Client: Our target, an archaeal thioredoxin-like fold domain-containing protein, presents acidic and basic loops beside greasy helix and strand residues. An antibody Fv has to cover the greasy parts without stripping water from charges it cannot pair.

The target sequence is: MKTSSVRLKLKIFHGENCPNCPPAISLGKELAARGFYIEFICVDEVDGMAEAAFHMIQSTPSIIVVNHNDEEILSWRGKVPSMDEILPLLEALKNGRD

The starting Fv is: VH: EVQLVESGGGLVQPKGSLKLSCAASGFTFSLLNMNWVRQAPGKGLEWVARILSKPQNYVTYYADSVKDRFTISRDDSQSMLYLQMNNLKTEDTAMYYCVRIDFLYWGQGTSVTVSS VL: DIQMTQSPASLSASVGETVTITCRASGNIGKRLAWFQQKQGKSPQLLVYNAKSLEDGVPSRFSGSGSGTQYSLKINSLQPEDFGSYYCQHYYSNVYTFGGGTKLEIK

Predicted structure:
Amino acid sequence: MKTSSVRLKLKIFHGENCPNCPPAISLGKELAARGFYIEFICVDEVDGMAEAAFHMIQSTPSIIVVNHNDEEILSWRGKVPSMDEILPLLEALKNGRD
Amino acid sequence: EVQLVESGGGLVQPKGSLKLSCAASGFTFSLLNMNWVRQAPGKGLEWVARILSKPQNYVTYYADSVKDRFTISRDDSQSMLYLQMNNLKTEDTAMYYCVRIDFLYWGQGTSVTVSS
Amino acid sequence: DIQMTQSPASLSASVGETVTITCRASGNIGKRLAWFQQKQGKSPQLLVYNAKSLEDGVPSRFSGSGSGTQYSLKINSLQPEDFGSYYCQHYYSNVYTFGGGTKLEIK
Repeated sequence: MKTSSVRLKLKIFHGENCPNCPPAISLGKELAARGFYIEFICVDEVDGMAEAAFHMIQSTPSIIVVNHNDEEILSWRGKVPSMDEILPLLEALKNGRD
Repeated sequence: EVQLVESGGGLVQPKGSLKLSCAASGFTFSLLNMNWVRQAPGKGLEWVARILSKPQNYVTYYADSVKDRFTISRDDSQSMLYLQMNNLKTEDTAMYYCVRIDFLYWGQGTSVTVSS
Repeated sequence: DIQMTQSPASLSASVGETVTITCRASGNIGKRLAWFQQKQGKSPQLLVYNAKSLEDGVPSRFSGSGSGTQYSLKINSLQPEDFGSYYCQHYYSNVYTFGGGTKLEIK
């Protein structure tokens, strides 16, 4: 199955003492309901801390869009985009031109 | 279908310059990071340069072997990727490939020979 | 910088044999490793990503394994179309590193 689209995964980095993280989590859940592959990564856990280090995450929330090889395509570091900002970008990447 | 077509290779003398081009089609070029990878005759693959997409402000990265001599650039309106190569050395002799971020799509390559 | 040492540099084998190619990283790369196949005169093609995941359309006789600093590509029951060169690749911090390659030849 080869397509012009890029295989996408969204990584949403969050923490326990993070007052701005609830909007990021909500965005992630909405995107998951639309069929996007979302990973929620808690930076206060060992595995989450390692993931954050790999992607050079310095603050939460952060949203990183990656391909299958964990290479960054898009990022919002220390902030949360609106659905109107992120969804068109994800759809353009997902649907590609044939 | 995704297509990547390189051009601009040729024979050039040491310390000379060349500019390679890659015409991209079949995908949303402006949203994807792009790479150049090279392969010297009979040798392995070497990543050369990467340019990030428009949303990532076109940031560039280079292998140490080409830093300060090569410049990667793009023209999103024409879906073109470029590699300006200056101060060329014989060790820059290689097939140069245009490669999309996911490394699933490679061009067929354009050949560069640096020789006196 | 992470360096990738790939071995062997060349390998001769017969159709039907099983071979293993290895790639050693100078530091822990957390399974962020890909394998590419390049047939003579052609562009490289992705076989495996994330150390173990087969790219769509790649035959199941190919398998990737490893963790930490040691990774392997195994090819069971070699077919004539499997001969060529193989490269491992690691990605980190917007930089890519390829292993030196393994040329797989028919015995």

Consultant: Every structure and outcome here is predicted by computation, and none is measured. H: and L: mark the antibody's heavy and light chains, each numbered sequentially; unprefixed residues are the target's. The parent sequence is the best design so far.

Client: Does H:Gly26Val + H:Phe103Tyr + H:Tyr105Ile + L:Tyr91Phe cost us any binding?

Consultant: Yes, predicted binding falls. H:Tyr105 in CDR-H3 hydrogen-bonds to the Thr3 backbone, which the isoleucine side chain cannot do. That may be the cost, since L:Phe91 still rests against Glu71 and the other changed positions hardly engage the target.

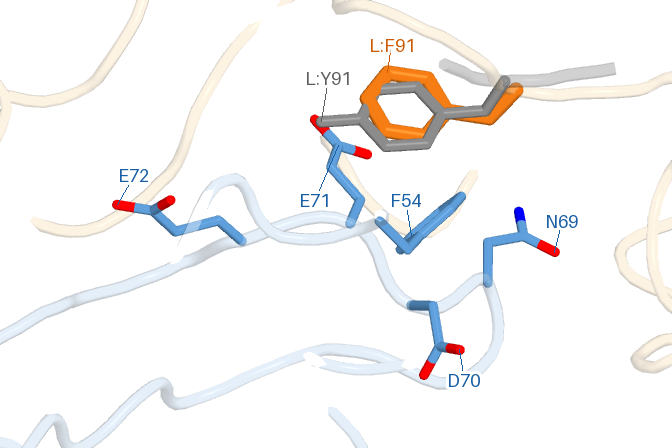
L:Tyr91Phe near Phe54 and Glu71, with the old side chain gray, the new one orange and target residues blue. Here and below, any dashes link polar atoms that lie close in one sampled model; the discussion ignores those that don't recur across predictions.

Client: Is H:Thr28Ala + L:Asn50Gln an improvement over the parent sequence?

Consultant: Yes, a predicted improvement, and both changes carry forward. Where threonine only grazed Ala92, H:Ala28 in CDR-H1 lies against Arg97 and Asp98 and bonds backbone to backbone with Gly96. The longer L:Gln50 in CDR-L2 trades a His68 backbone bond for hydrogen bonds and packing with Asn69. Either could be responsible.

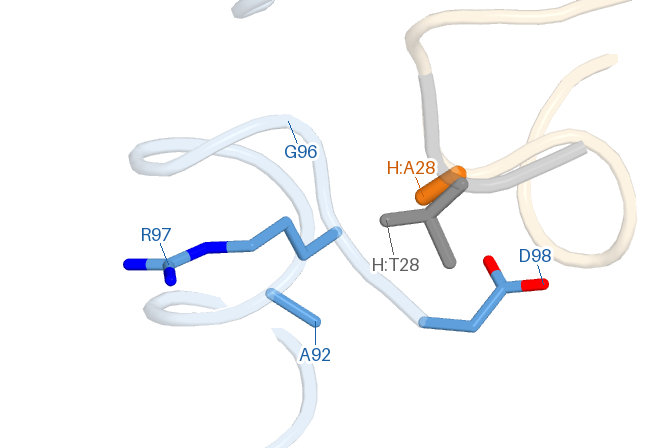
H:Thr28Ala beside Gly96, Arg97 and Asp98.

Client: Should H:Ala28Gly + H:Ser53Leu be avoided?

Consultant: Yes, modelled binding drops sharply. Glycine gives up alanine's packing and the Gly96 bond, perhaps by loosening the loop. H:Leu53 in CDR-H2 reaches Leu74, but nearby H:Gln56 loses its bond to Glu72.

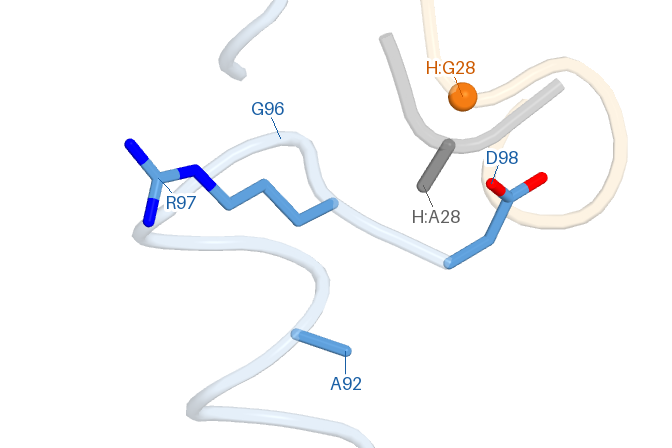
H:Ala28Gly beside Gly96, Arg97 and Asp98.

Client: Does H:Leu32Lys + L:Tyr49Phe cost us anything?

Consultant: Yes, the predicted loss is large, and no reliable complex emerges. H:Leu32 in CDR-H1 sat against Val6 and Leu93, a poor setting for a charge. That is my main suspect, though framework L:Tyr49, against His68, also loses its hydroxyl.

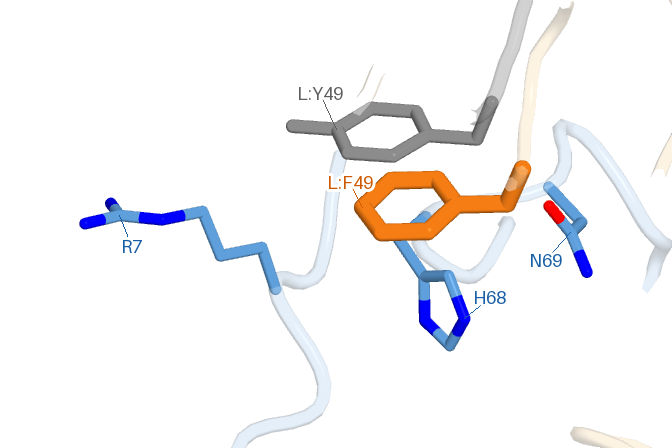
L:Tyr49Phe near Arg7, His68 and Asn69.

Client: Does L:Arg32Trp + L:Tyr96Leu improve on the parent sequence?

Consultant: No, it is predicted to be a big step backward. Tryptophan in CDR-L1 still contacts Phe54 and Asp70 but cannot replace arginine's salt bridges to Glu51 and Asp70. Leucine in CDR-L3 loses tyrosine's hydrogen bond to Glu71. These acids appear to need polar partners.

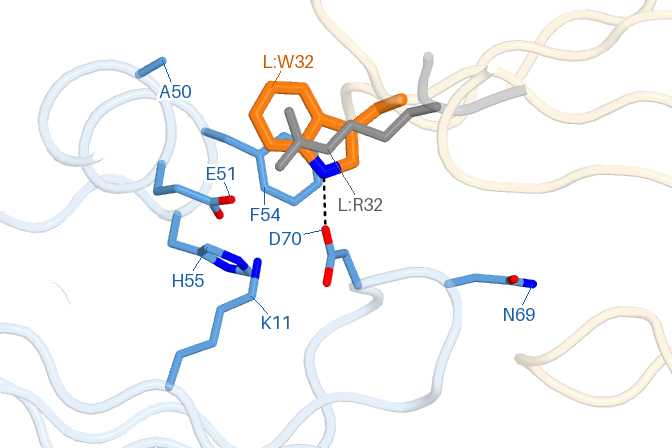
L:Arg32Trp near Glu51, Phe54 and Asp70.

Client: Should we avoid H:Ile101Met + L:Tyr91Ile?

Consultant: No, the pair boosts predicted binding and joins the parent sequence. Flexible H:Met101 in CDR-H3 keeps the Glu71 contact and extends to hydrophobic Ile73. L:Ile91 in CDR-L3 also stays on Glu71, exchanging Phe54 for Asn69. Better fit may explain the gain. Meanwhile the Gly96 backbone bond passes to H:Phe27.

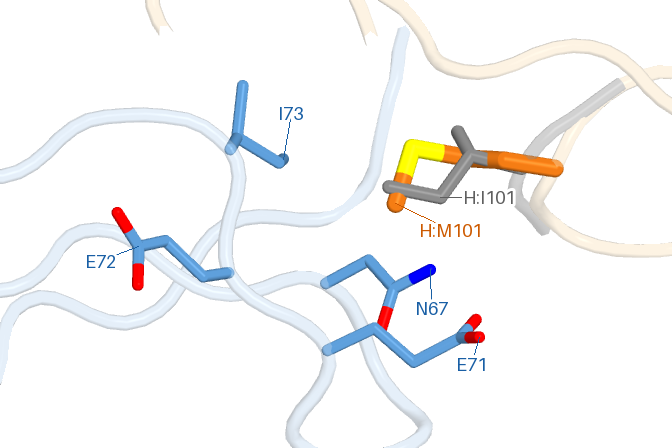
H:Ile101Met beside Glu71 and Ile73.

Client: Is there a cost to H:Ala28Thr + H:Gln56Arg + L:Gln50Asn + L:Glu55Ala?

Consultant: Yes, computed binding declines. H:Thr28 adds hydrogen bonds to the target's tail and H:Arg56 forms a salt bridge with Glu72. However, L:Asn50 lets go of Asn69, and L:Ala55 loses the Arg7 salt bridge, which L:Asp56 takes over. The light-chain losses may outweigh the gains.

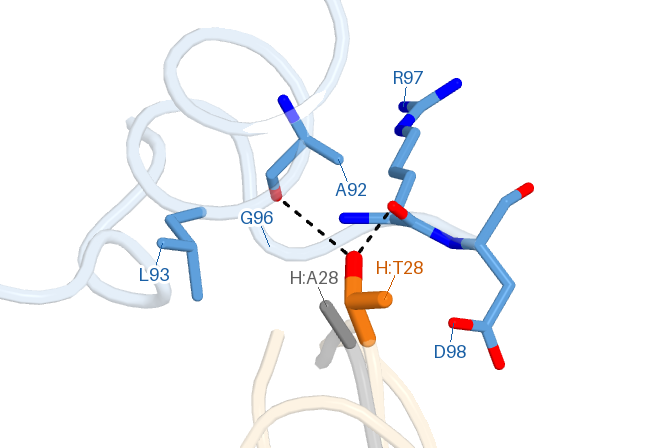
H:Ala28Thr beside Ala92, Gly96, Arg97 and Asp98.

Client: Is H:Leu31Trp + L:Tyr96Lys an improvement?

Consultant: No, it is far worse in the prediction. H:Trp31 in CDR-H1 adds Leu74 to leucine's contacts with Leu89 and Leu93, and L:Lys96 turns the Glu71 hydrogen bond into a salt bridge. Yet H:Leu32 leaves Leu93 and L:Ile91 leaves Glu71, so the new side chains may displace their neighbours.

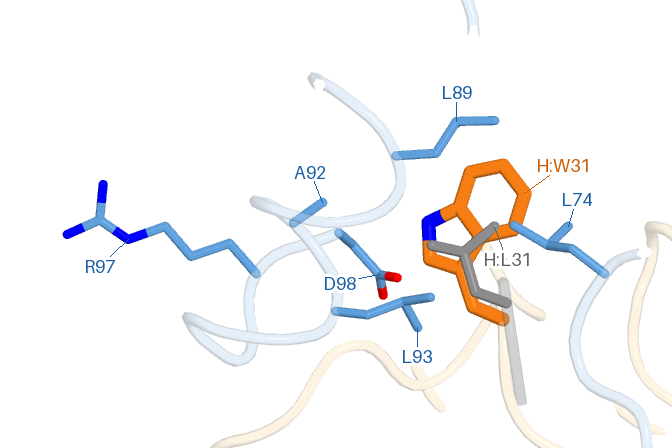
H:Leu31Trp among Leu74, Leu89 and Leu93.

Client: Should H:Gln56Arg + H:Leu104Glu be avoided?

Consultant: Not necessarily; the prediction is about neutral, and the parent sequence stays. H:Arg56 keeps glutamine's Glu72 contacts and adds a salt bridge. H:Glu104 in CDR-H3 pairs with Arg7, which leucine only brushed. Such pairs may merely repay the cost of shedding water.

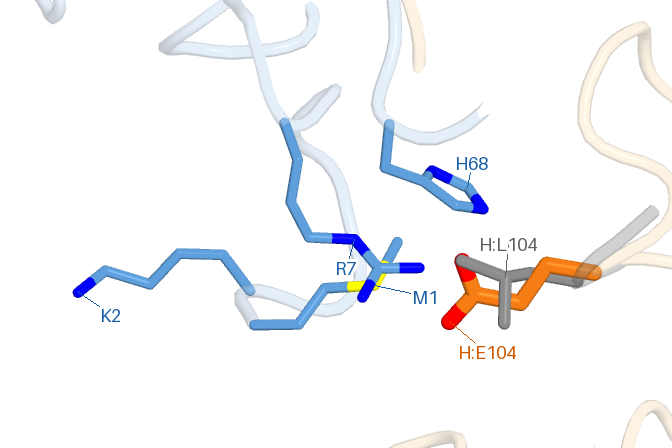
H:Leu104Glu near Arg7 and His68.

Client: Does H:Leu31Asn + H:Asp102Gln cost us binding?

Consultant: Yes, predicted binding falls steeply, with no dependable placement of the antibody. Polar asparagine probably suits Leu89 and Leu93 poorly. H:Asp102 only skimmed Asn67, His68 and Asn69, but it could help shape CDR-H3.

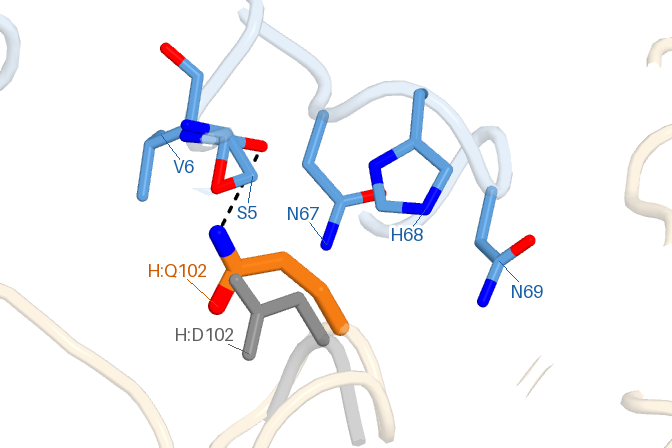
H:Asp102Gln near Asn67, His68 and Asn69.

Client: Does H:Phe27Tyr + H:Asn33Trp beat the parent sequence?

Consultant: No, it is a large predicted setback. H:Tyr27 keeps the Gly96 backbone bond. H:Trp33 spreads over Glu71, Glu72 and Ile73, where asparagine had little contact, while H:Gln56 loses Glu72 and H:Leu31 loses Leu89. Crowding is a plausible cause.

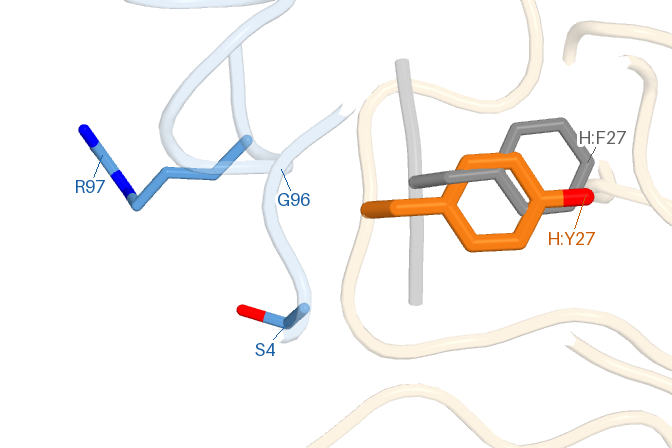
H:Phe27Tyr near Ser4, Gly96 and Arg97.

Client: Should we steer clear of H:Ser30Ile + H:Asp102Ser?

Consultant: Yes, expected binding drops a long way. H:Ser30 in CDR-H1 held Asp98 through both hydroxyl and backbone, whereas isoleucine makes no lasting contact. H:Ser102 picks up Asp98, but the Gly96 backbone bond disappears, suggesting that the target's tail has shifted.

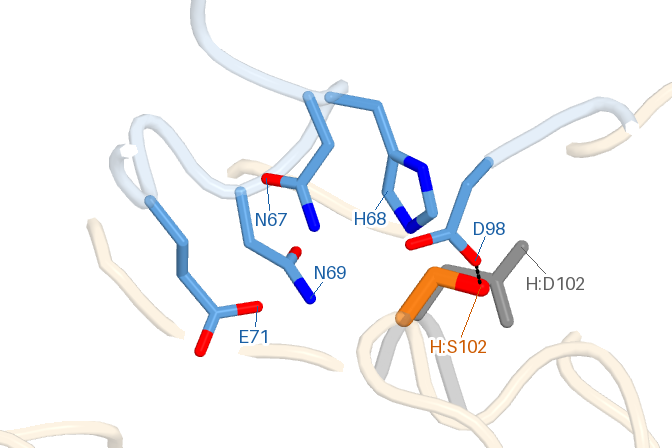
H:Asp102Ser with Asn67, His68, Asn69 and Asp98.

Client: Does H:Arg50Glu + H:Gln56Arg + H:Leu104Glu + L:Asn94Gly cost us anything?

Consultant: No, it gains predicted binding, and all four carry forward. The Glu72 and Arg7 salt bridges return, and H:Glu104 also lies against His68 and bonds to Lys2 through its backbone. Since H:Gln56Arg + H:Leu104Glu was neutral, the difference involves H:Arg50Glu, L:Asn94Gly or both. Neither new residue steadily touches the target, so their effect may be indirect.

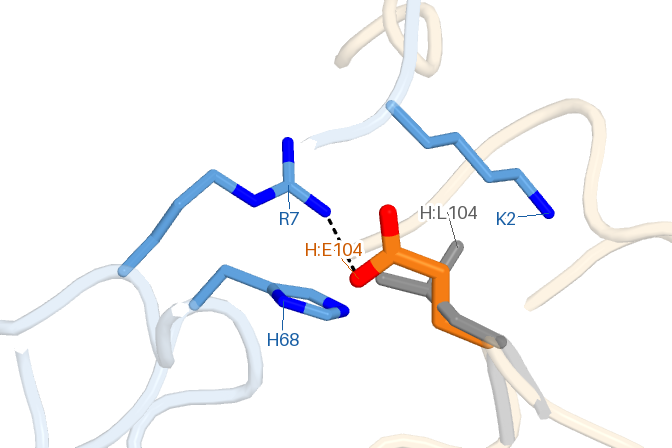
H:Leu104Glu with Lys2, Arg7 and His68.

Client: Is H:Arg56Phe + H:Glu104Leu + L:Gln50Asn + L:Glu55Ala an improvement?

Consultant: No, the prediction is much worse. H:Phe56 lies against Glu72 and Ile73 without arginine's polar bonds, and L:Asn50 returns from Asn69 to His68. Both glutamates that paired with Arg7 are gone, and that loss of charge matching probably contributes.

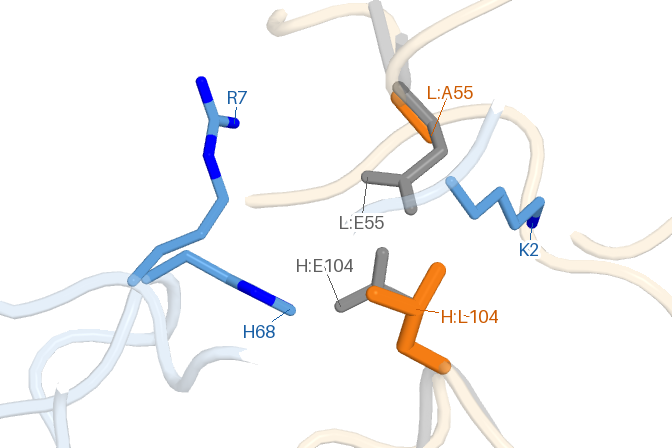
H:Glu104Leu and L:Glu55Ala near Lys2, Arg7 and His68.

Client: Should H:Phe27Leu + L:Tyr49Arg be avoided?

Consultant: Yes, modelled binding drops heavily. L:Arg49 keeps tyrosine's His68 contact but brings positive charge near Arg7, a likely repulsion. H:Leu27 retains the Gly96 bond, although losing the ring could unsettle CDR-H1.

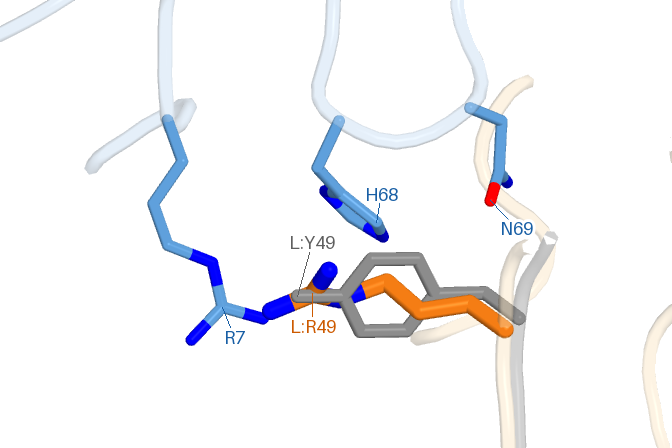
L:Tyr49Arg near Arg7 and His68.

Client: Does H:Leu32Arg + H:Arg100Asn + H:Met101Gln + L:Tyr49Glu cost us binding?

Consultant: Yes, a great deal in the prediction, which finds no trustworthy arrangement. H:Leu32 covered Val6, Ile73 and Leu93, and H:Met101 shared Ile73, so charged and polar replacements probably suit that patch badly. Losing the ring on His68, or H:Arg100 near Ser4 and Ser5, could also matter.

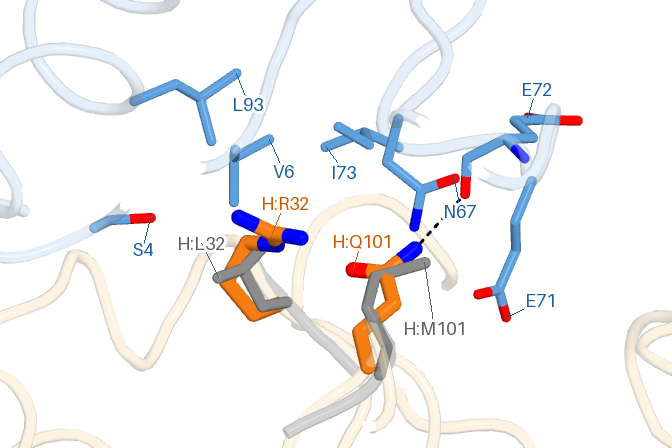
H:Met101Gln and H:Leu32Arg near Val6, Glu71, Ile73 and Leu93.

Client: Is H:Leu32Lys + H:Arg56Trp better than the parent sequence?

Consultant: No, it is a major predicted step backward, again without a reliable complex. Tryptophan cannot form arginine's Glu72 salt bridge. Every design with a positive charge replacing H:Leu32 has fared this way, which implicates that position, though it never changes alone.

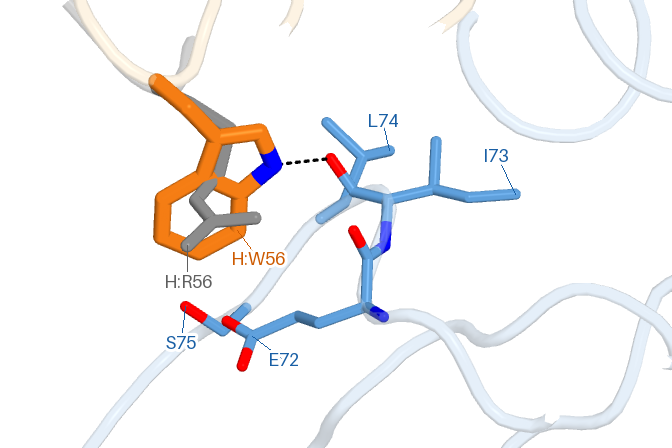
H:Arg56Trp near Glu72, Ile73 and Leu74.

Client: Should H:Leu31Ile + L:Gln50Asn be avoided?

Consultant: Yes, predicted binding drops. Isoleucine branches closer to the backbone, and it keeps Leu93 but misses Leu89. The shorter L:Asn50 trades Asn69 packing for a His68 backbone bond. Reach may matter at both positions.

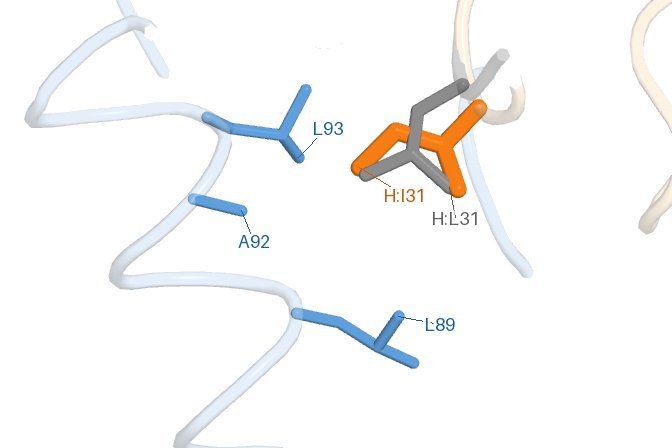
H:Leu31Ile beside Leu89, Ala92 and Leu93.

Client: Which design is best overall?

Consultant: The one carrying H:Thr28Ala + H:Arg50Glu + H:Gln56Arg + H:Ile101Met + H:Leu104Glu + L:Asn50Gln + L:Tyr91Ile + L:Asn94Gly. It is predicted to bind far better than the start, with a confidently modelled interface.

Its sequence is: VH: EVQLVESGGGLVQPKGSLKLSCAASGFAFSLLNMNWVRQAPGKGLEWVAEILSKPRNYVTYYADSVKDRFTISRDDSQSMLYLQMNNLKTEDTAMYYCVRMDFEYWGQGTSVTVSS VL: DIQMTQSPASLSASVGETVTITCRASGNIGKRLAWFQQKQGKSPQLLVYQAKSLEDGVPSRFSGSGSGTQYSLKINSLQPEDFGSYYCQHIYSGVYTFGGGTKLEIK

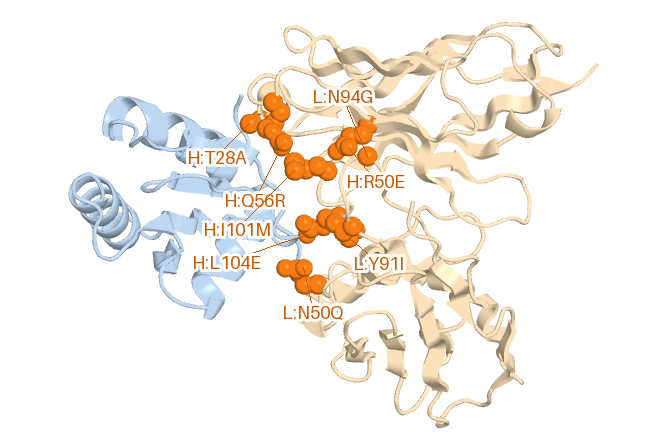
The final complex, with the target pale blue, the binder pale orange and side chains that differ from the start as orange spheres.

Client: So what does this target want?

Consultant: The predictions favor H:Leu31, H:Leu32 and H:Met101 as hydrophobic cover for Val6, Ile73, Leu89 and Leu93. Along the tail, they favor small H:Ala28 and hydrogen-bonding H:Ser30 at Asp98. The loop from His68 to Glu71 takes aromatic L:Tyr49, long polar L:Gln50, aliphatic L:Ile91 and the hydroxyl of L:Tyr96. Around these, charges are matched: L:Arg32 with Asp70, H:Arg56 with Glu72, and H:Glu104 and L:Glu55 with Arg7, though extra salt bridges alone bring no clear gain.

They disfavor polar or charged groups on the hydrophobic patch, positive charge near Arg7, tryptophan at the positions tried, and nonpolar replacements for the acids' partners. Because the changes come in groups, each single-position preference remains an inference.